An antibody Fv against the FaeA-like protein of Haladaptatus

The starting design was an antibody Fv that sat against the Haladaptatus FaeA-like protein through its three heavy-chain CDR loops and CDR-L1 of the light chain. Nothing here was measured: all structures and binding effects are computational predictions.

Target sequence: MVTGEPTIETKEIVAAIRDAPAPVVNTRYLADEFDTTIERMKNRLTELVEEGVLEHTEARNRGHLWWLSVETEMES

Starting design: VH: QVQLVQSGAEVKKPGASVKVSCKASGYTFTSYYMHWVRQAPGQGLEWMGRINPAFGRTKYAPRLQDRVTMTRDTSTSTVYMELSSLRSEDTAVYYCARGFRGRLEYWGQGTTVTVSS VL: DVVMTQSPLSLPVTLGQPASISCKSSQSLVVWFGFNLLNWFQQRPGQSPRRLIYEASKRASGVPDRFSGSGSGTDFTLKISRVEAEDVGVYYCMQNLQTPYTFGQGTRLEIK

This is the structural model for those sequences.
Amino acid sequence: MVTGEPTIETKEIVAAIRDAPAPVVNTRYLADEFDTTIERMKNRLTELVEEGVLEHTEARNRGHLWWLSVETEMES
Amino acid sequence: QVQLVQSGAEVKKPGASVKVSCKASGYTFTSYYMHWVRQAPGQGLEWMGRINPAFGRTKYAPRLQDRVTMTRDTSTSTVYMELSSLRSEDTAVYYCARGFRGRLEYWGQGTTVTVSS
Amino acid sequence: DVVMTQSPLSLPVTLGQPASISCKSSQSLVVWFGFNLLNWFQQRPGQSPRRLIYEASKRASGVPDRFSGSGSGTDFTLKISRVEAEDVGVYYCMQNLQTPYTFGQGTRLEIK
Repeated sequence: MVTGEPTIETKEIVAAIRDAPAPVVNTRYLADEFDTTIERMKNRLTELVEEGVLEHTEARNRGHLWWLSVETEMES
Repeated sequence: QVQLVQSGAEVKKPGASVKVSCKASGYTFTSYYMHWVRQAPGQGLEWMGRINPAFGRTKYAPRLQDRVTMTRDTSTSTVYMELSSLRSEDTAVYYCARGFRGRLEYWGQGTTVTVSS
Repeated sequence: DVVMTQSPLSLPVTLGQPASISCKSSQSLVVWFGFNLLNWFQQRPGQSPRRLIYEASKRASGVPDRFSGSGSGTDFTLKISRVEAEDVGVYYCMQNLQTPYTFGQGTRLEIK
């Protein structure tokens, strides 16, 4: 598949969230970390929620919020 | 036990490069960022940058970004920091530190780099 | 860059007495969750820095409860309730709100 941008891999997203200053991040934080658009980052994070790597909620005044699933967080 | 063991002291001339290593053990190497911090003699701490060891993505302090390179070797669980075009001001102790929540939780023992003419 | 300013830079203390160190940031360190992204480190003579406090007020694992952190926004304080001989060293605050992470100048704590 040709997308015009490389896929941001699961392992690097997990490491980035683990190093983020708070355990819950918004999409902009990760988009900035990976030099990508909010839309592209959101789509990728949604895939990781479907895979059970991340959890997600949408807050009315804060947009989408993401954090590591318990299973993923328990990995050393 | 989380442990970070750094390479030994270096003496360099101005204009040369130095490459410091940091071997990690006691945790999953690719799951935690590694940060580098330096400390000039008698002075405070300066954050130099960080590396995401999963695929090697880096972010550097703007003051150093044109001279610093951070890499890793996942087969040896080792991070490297290379500083080029050395100046006397680069004389410092260089530390690696494992990140968690942007906190610098575990620190290596430090590597003294001396740049003298 | 966020500028971190510590005071005092030199702090002689009588053994068993309290000590207090101030750290001020050039901008607020509060994230939208309400966390303050301020850390305190201790560096004993000849040693690597050691983490003491994160999120302004939370002690790192293994840190004695005589160390406490407080403050919010731009003004932060590290307190040692009863200084012990092993507390000699330099104390640094650091912000981890945004890169580059920046440290205060350090406060040298000495026993008189």

Residues are numbered sequentially along each chain, not by an antibody scheme. CDR-H1 and CDR-H2 lay over a charged helical surface that included target K11, E12, R18, D19 and E33. CDR-H3 hydrogen-bonded to the backbone of target R18 and D19, while CDR-L1 covered the nonpolar loop from target P21 to V24. Each mutant was made from, and compared with, the best design so far, called the reference.

The first mutant combined heavy Y32→Q/R101→M, and predicted affinity fell sharply. Heavy Y32 in CDR-H1 had rested against target R18. Heavy R101 in CDR-H3 had bonded to that residue's backbone, lain along target P21, A22 and P23, and formed a salt bridge with target E73. The mutant could not be placed reliably, and the loss could not be assigned to either edit alone. Neither was kept.

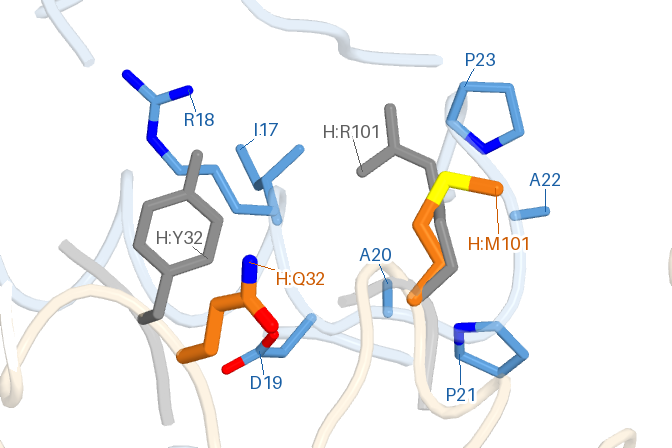
Heavy Y32→Q/R101→M near target R18 to P23, with old side chains in gray, new ones in orange and target residues in blue. Only one of the repeated predictions is pictured each time, with dashes for its possible hydrogen bonds; the text counts only contacts that most of the models share.

Heavy R57→M, in CDR-H2, was disfavored by the calculation. The arginine had paired with the carboxylate of target E12 and leaned on target F34. Methionine is also long and flexible but carries no charge, so it may have suited this acidic patch less well. No dependable bound model was available to check that inference.

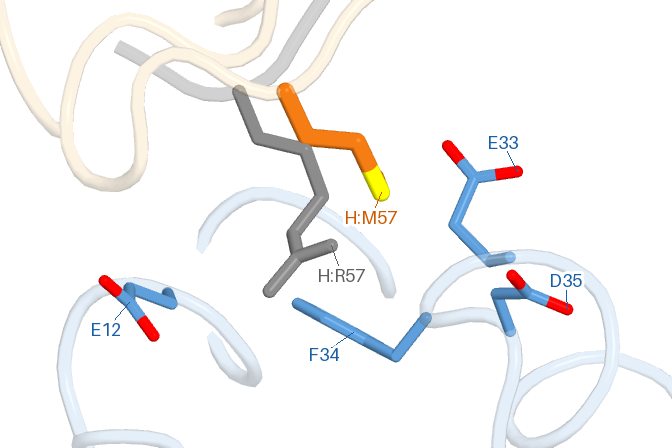
Heavy R57→M beside target E12, E33, F34 and D35.

With heavy R57→S, predicted affinity decreased as well. Serine is polar, but it lacks both the charge and the reach with which arginine had engaged target E12 and F34. The mutant's binding geometry was again uncertain, and the starting design remained the reference.

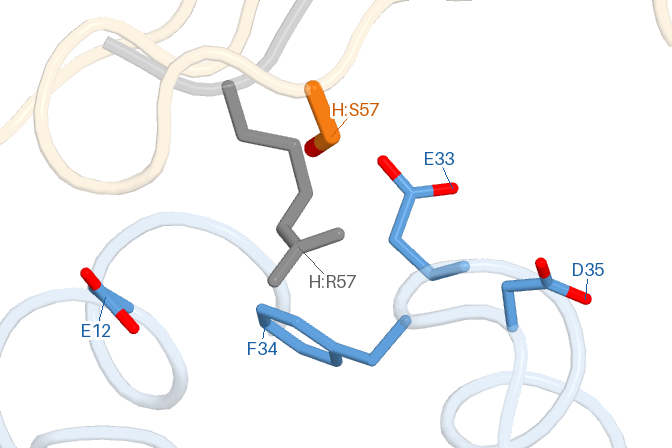
Heavy R57→S with target E12 and F34 nearby.

Light F35→Y, in CDR-L1, raised predicted affinity and became the reference. The phenylalanine had touched target A22, whereas the tyrosine lay against target P23. Aromatic rings often stack well on proline, which may have helped. Elsewhere, heavy F55 reached target K11 and heavy R101 gained contacts with target D19 and A20, while heavy S31 and Y32 lost contacts with target R18. The benefit therefore need not have been purely local.

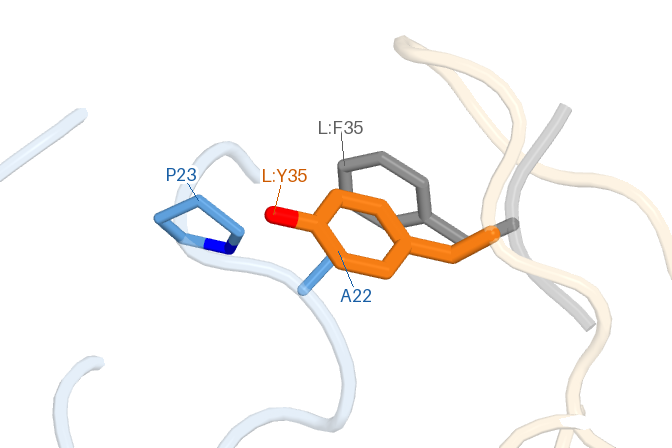
Light F35→Y next to target A22 and P23.

The calculation favored heavy Y33→N, in CDR-H1, and the edit was carried forward. In the reference, the tyrosine had only pressed against target D19; the asparagine hydrogen-bonded to it. An amide is a natural donor for a carboxylate, a plausible source of the gain in this setting. Light Y35 also extended its contact to target A22.

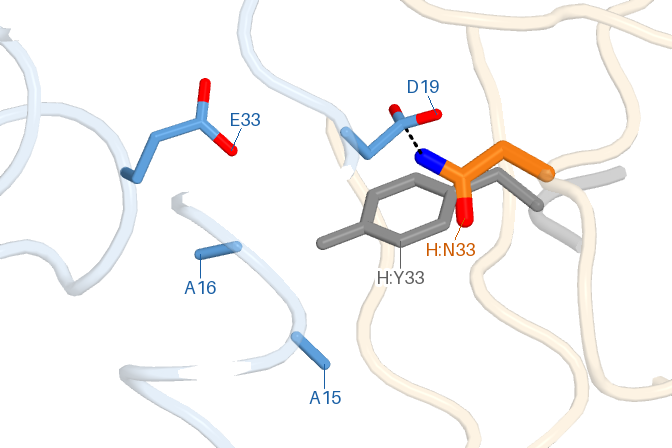
Heavy Y33→N among target A15, A16, D19 and E33.

Heavy F55→S, in CDR-H2, brought a large fall in predicted affinity and was dropped. The phenylalanine had lain against target K11 and E12, whose side chains offer nonpolar stems beneath their charged tips. The serine mutant had no trustworthy placement, so it was unclear whether the cost came from removing the ring or from introducing serine.

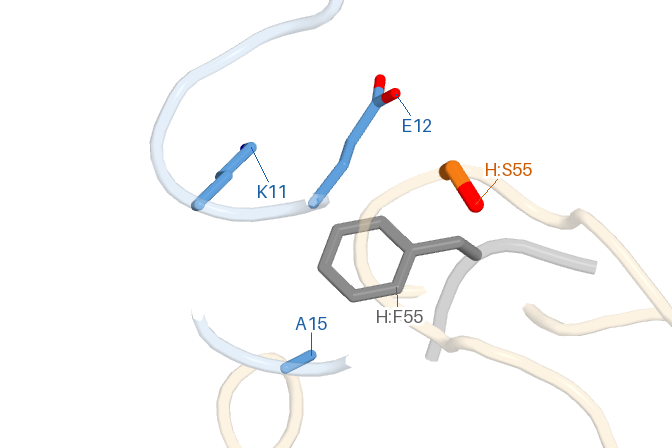
Heavy F55→S facing target K11, E12 and A15.

Heavy R101→A was strongly disfavored. In this reference, the arginine had made a backbone hydrogen bond to target D19 and nestled against target D19 and A20. Alanine bonded to the backbone of target R18 instead, the Fv shifted, and heavy K59 lost a salt bridge with target D35. The long side chain seemed to help position more than its own loop.

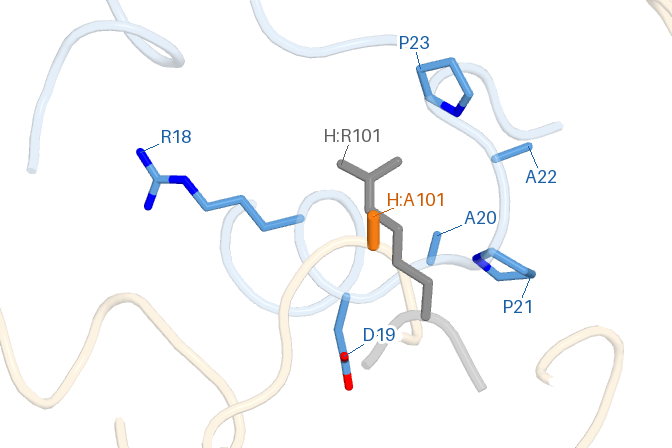
Heavy R101→A along target R18 to P23.

After heavy K59→N, in CDR-H2, predicted affinity decreased greatly. The lysine had hydrogen-bonded to the backbone of target D32 and paired with target D35. A shorter, neutral asparagine could not supply that charge pair, which may account for the loss, although the mutant's position on the target was unresolved. Lysine stayed.

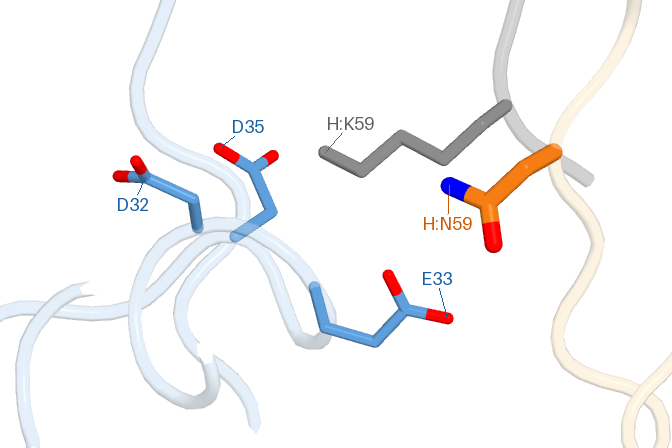
Heavy K59→N near target D32, E33 and D35.

Heavy R101→G lowered predicted affinity steeply. The edit removed the side chain from a residue that had sat against target D19 and A20, and glycine may also have loosened CDR-H3. No reliable complex emerged to show new contacts, and the reference was unchanged.

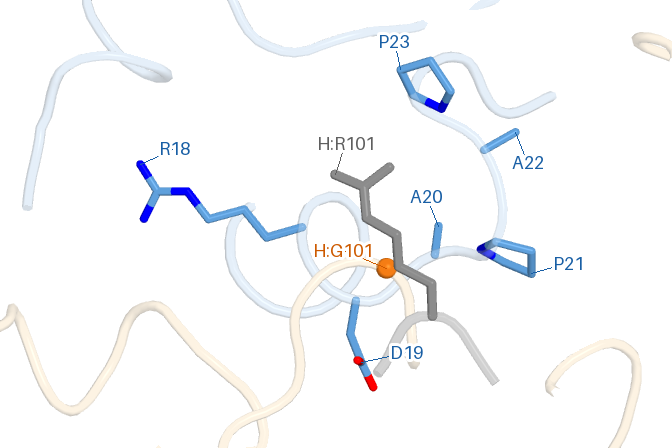
Heavy R101→G beside target R18, D19, A20 and P21.

The calculation strongly disfavored heavy R57→L. Where arginine had contacted target E12 and F34 and made a salt bridge with the former, leucine only grazed target F34. Methionine, serine and leucine had now all fared worse, suggesting that this position benefited from length and positive charge together.

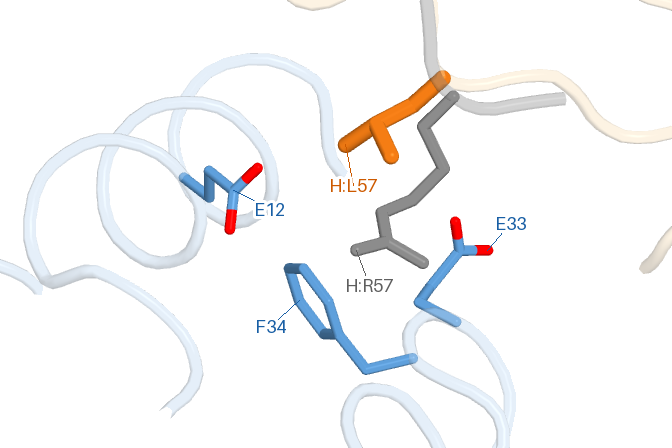
Heavy R57→L with target E12, E33 and F34.

With heavy F55→G, predicted affinity rose, and the mutant became the reference. Glycine scarcely reached target E12, where the ring had covered both target K11 and E12. The Fv shifted: heavy S31 and Y32 regained target R18, and heavy N33 closed against target D19. Meanwhile, heavy R57 lost its salt bridge with target E12, and heavy K59 lost its bonds to target D32 and D35, so those particular pairings were not indispensable. Since serine had fared so poorly here, small size alone was no explanation. Glycine's backbone freedom may have allowed the new seating.

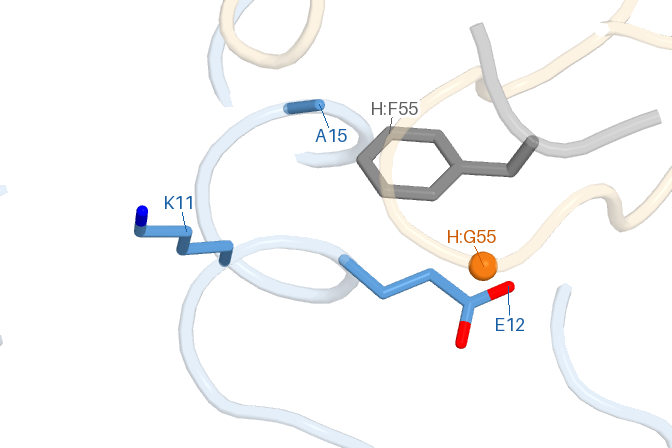
Heavy F55→G opposite target K11, E12 and A15.

Heavy R101→A, repeated on this reference, decreased predicted affinity. The arginine now lay against target P21 and P23 and formed a salt bridge with target E73. Alanine preserved the backbone hydrogen bond with target R18 but none of those other contacts, which implied that the side chain contributed in its own right.

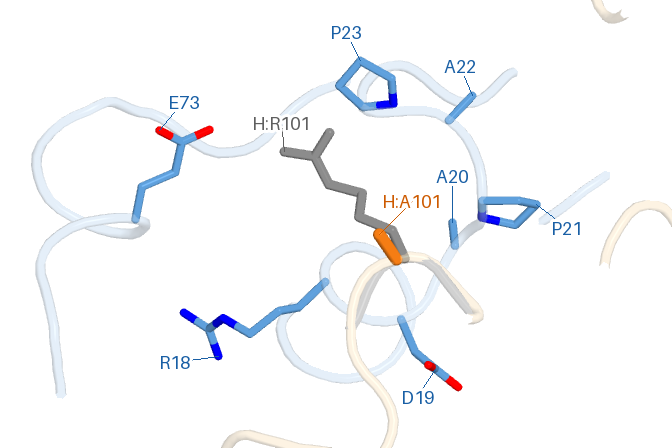
Heavy R101→A near target R18, P21, P23 and E73.

Heavy R101→M, this time as a single edit, was also disfavored. Methionine held the backbone bond with target R18 and touched target A22 and P23, but gave up target P21 and the salt bridge with target E73. A long nonpolar chain apparently replaced only part of what arginine offered, and arginine was retained.

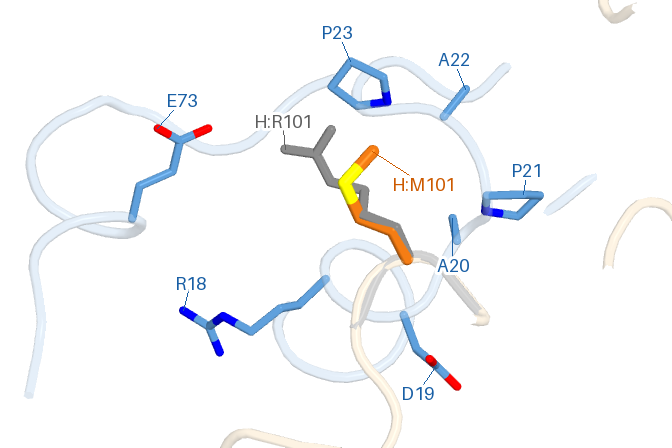
Heavy R101→M alongside target P21, A22, P23 and E73.

The pair heavy N33→Y/light L37→A increased predicted affinity, and both edits entered the reference. The restored tyrosine traded asparagine's hydrogen bond to target D19 for one to target E33, and spread across target A15, A16, D19 and E33. In CDR-L1, alanine largely gave up leucine's contact with target P21, but light V31 now met that proline and light W32 reached target N26. Tyrosine covered more surface than it had just before being replaced, so its value may have depended on how the Fv sat. Neither edit was tested alone on this background, so neither could take the credit.

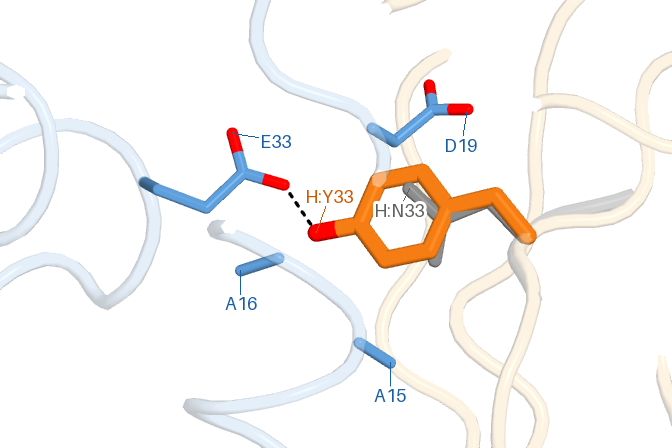
Heavy N33→Y with target A15, A16, D19 and E33.

Heavy S31→D, in CDR-H1, left predicted affinity about the same and was not adopted. Aspartate kept the backbone hydrogen bond to target R18 and added a salt bridge with target K11, while heavy K59 gained one with target E33. Charged groups must shed water to pair, and that cost may have offset the attraction.

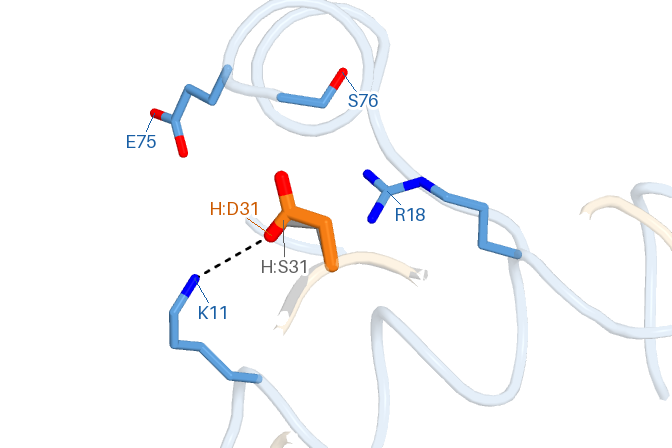
Heavy S31→D near target K11, R18, E75 and S76.

On making heavy R101→F, predicted affinity fell, and the reference stood. Phenylalanine kept the backbone bond with target R18 and contacted target R18, A22 and P23, but left target P21. Its neighbors, heavy F100 and G102, lost backbone hydrogen bonds to target D19. The rigid ring probably disturbed the fit of CDR-H3 by more than a new salt bridge between heavy R50 and target D19 could repay.

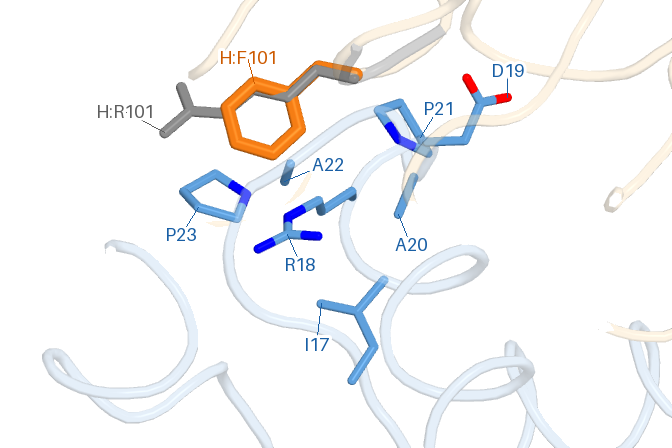
Heavy R101→F along target I17 to P23.

The best design overall carried heavy F55→G/light F35→Y/light L37→A, with heavy Y33 back as it began. Its predicted affinity was far higher than that of the starting design.

Final design: VH: QVQLVQSGAEVKKPGASVKVSCKASGYTFTSYYMHWVRQAPGQGLEWMGRINPAGGRTKYAPRLQDRVTMTRDTSTSTVYMELSSLRSEDTAVYYCARGFRGRLEYWGQGTTVTVSS VL: DVVMTQSPLSLPVTLGQPASISCKSSQSLVVWFGYNALNWFQQRPGQSPRRLIYEASKRASGVPDRFSGSGSGTDFTLKISRVEAEDVGVYYCMQNLQTPYTFGQGTRLEIK

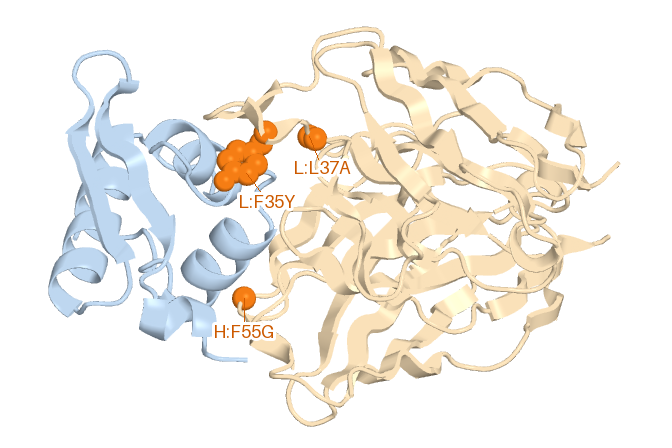
The whole final complex, with the target in pale blue, the binder in pale orange and side chains that differ from the start as orange spheres.

Taken together, the predictions favored a binder centered on target R18 and D19 and the proline-containing loop after them. The backbone of heavy F100, R101 and G102 hydrogen-bonded to this end of the helix, supported by heavy S31, Y32 and H35. Arginine was preferred at heavy 101 over alanine, glycine, methionine and phenylalanine. Its salt bridge with target E73 came and went, so its long, flexible shape probably mattered too. Facing the acidic patch of target E12, E33 and D35, the calculation preferred long, positive side chains at heavy 57 and, in the one setting tested, heavy 59. Neutral replacements at these three positions were the edits to avoid.

Over the nonpolar loop, the predictions favored tyrosine at light 35 against target A22 and P23, with light V31, W32 and F33 supplying further packing. Alanine at light 37 was favored in combination with tyrosine at heavy 33, although asparagine had been preferred at that heavy position in an earlier setting. At heavy 55, glycine was favored and serine strongly disfavored, so small residues were not interchangeable. An added salt bridge at heavy 31 brought no clear predicted gain.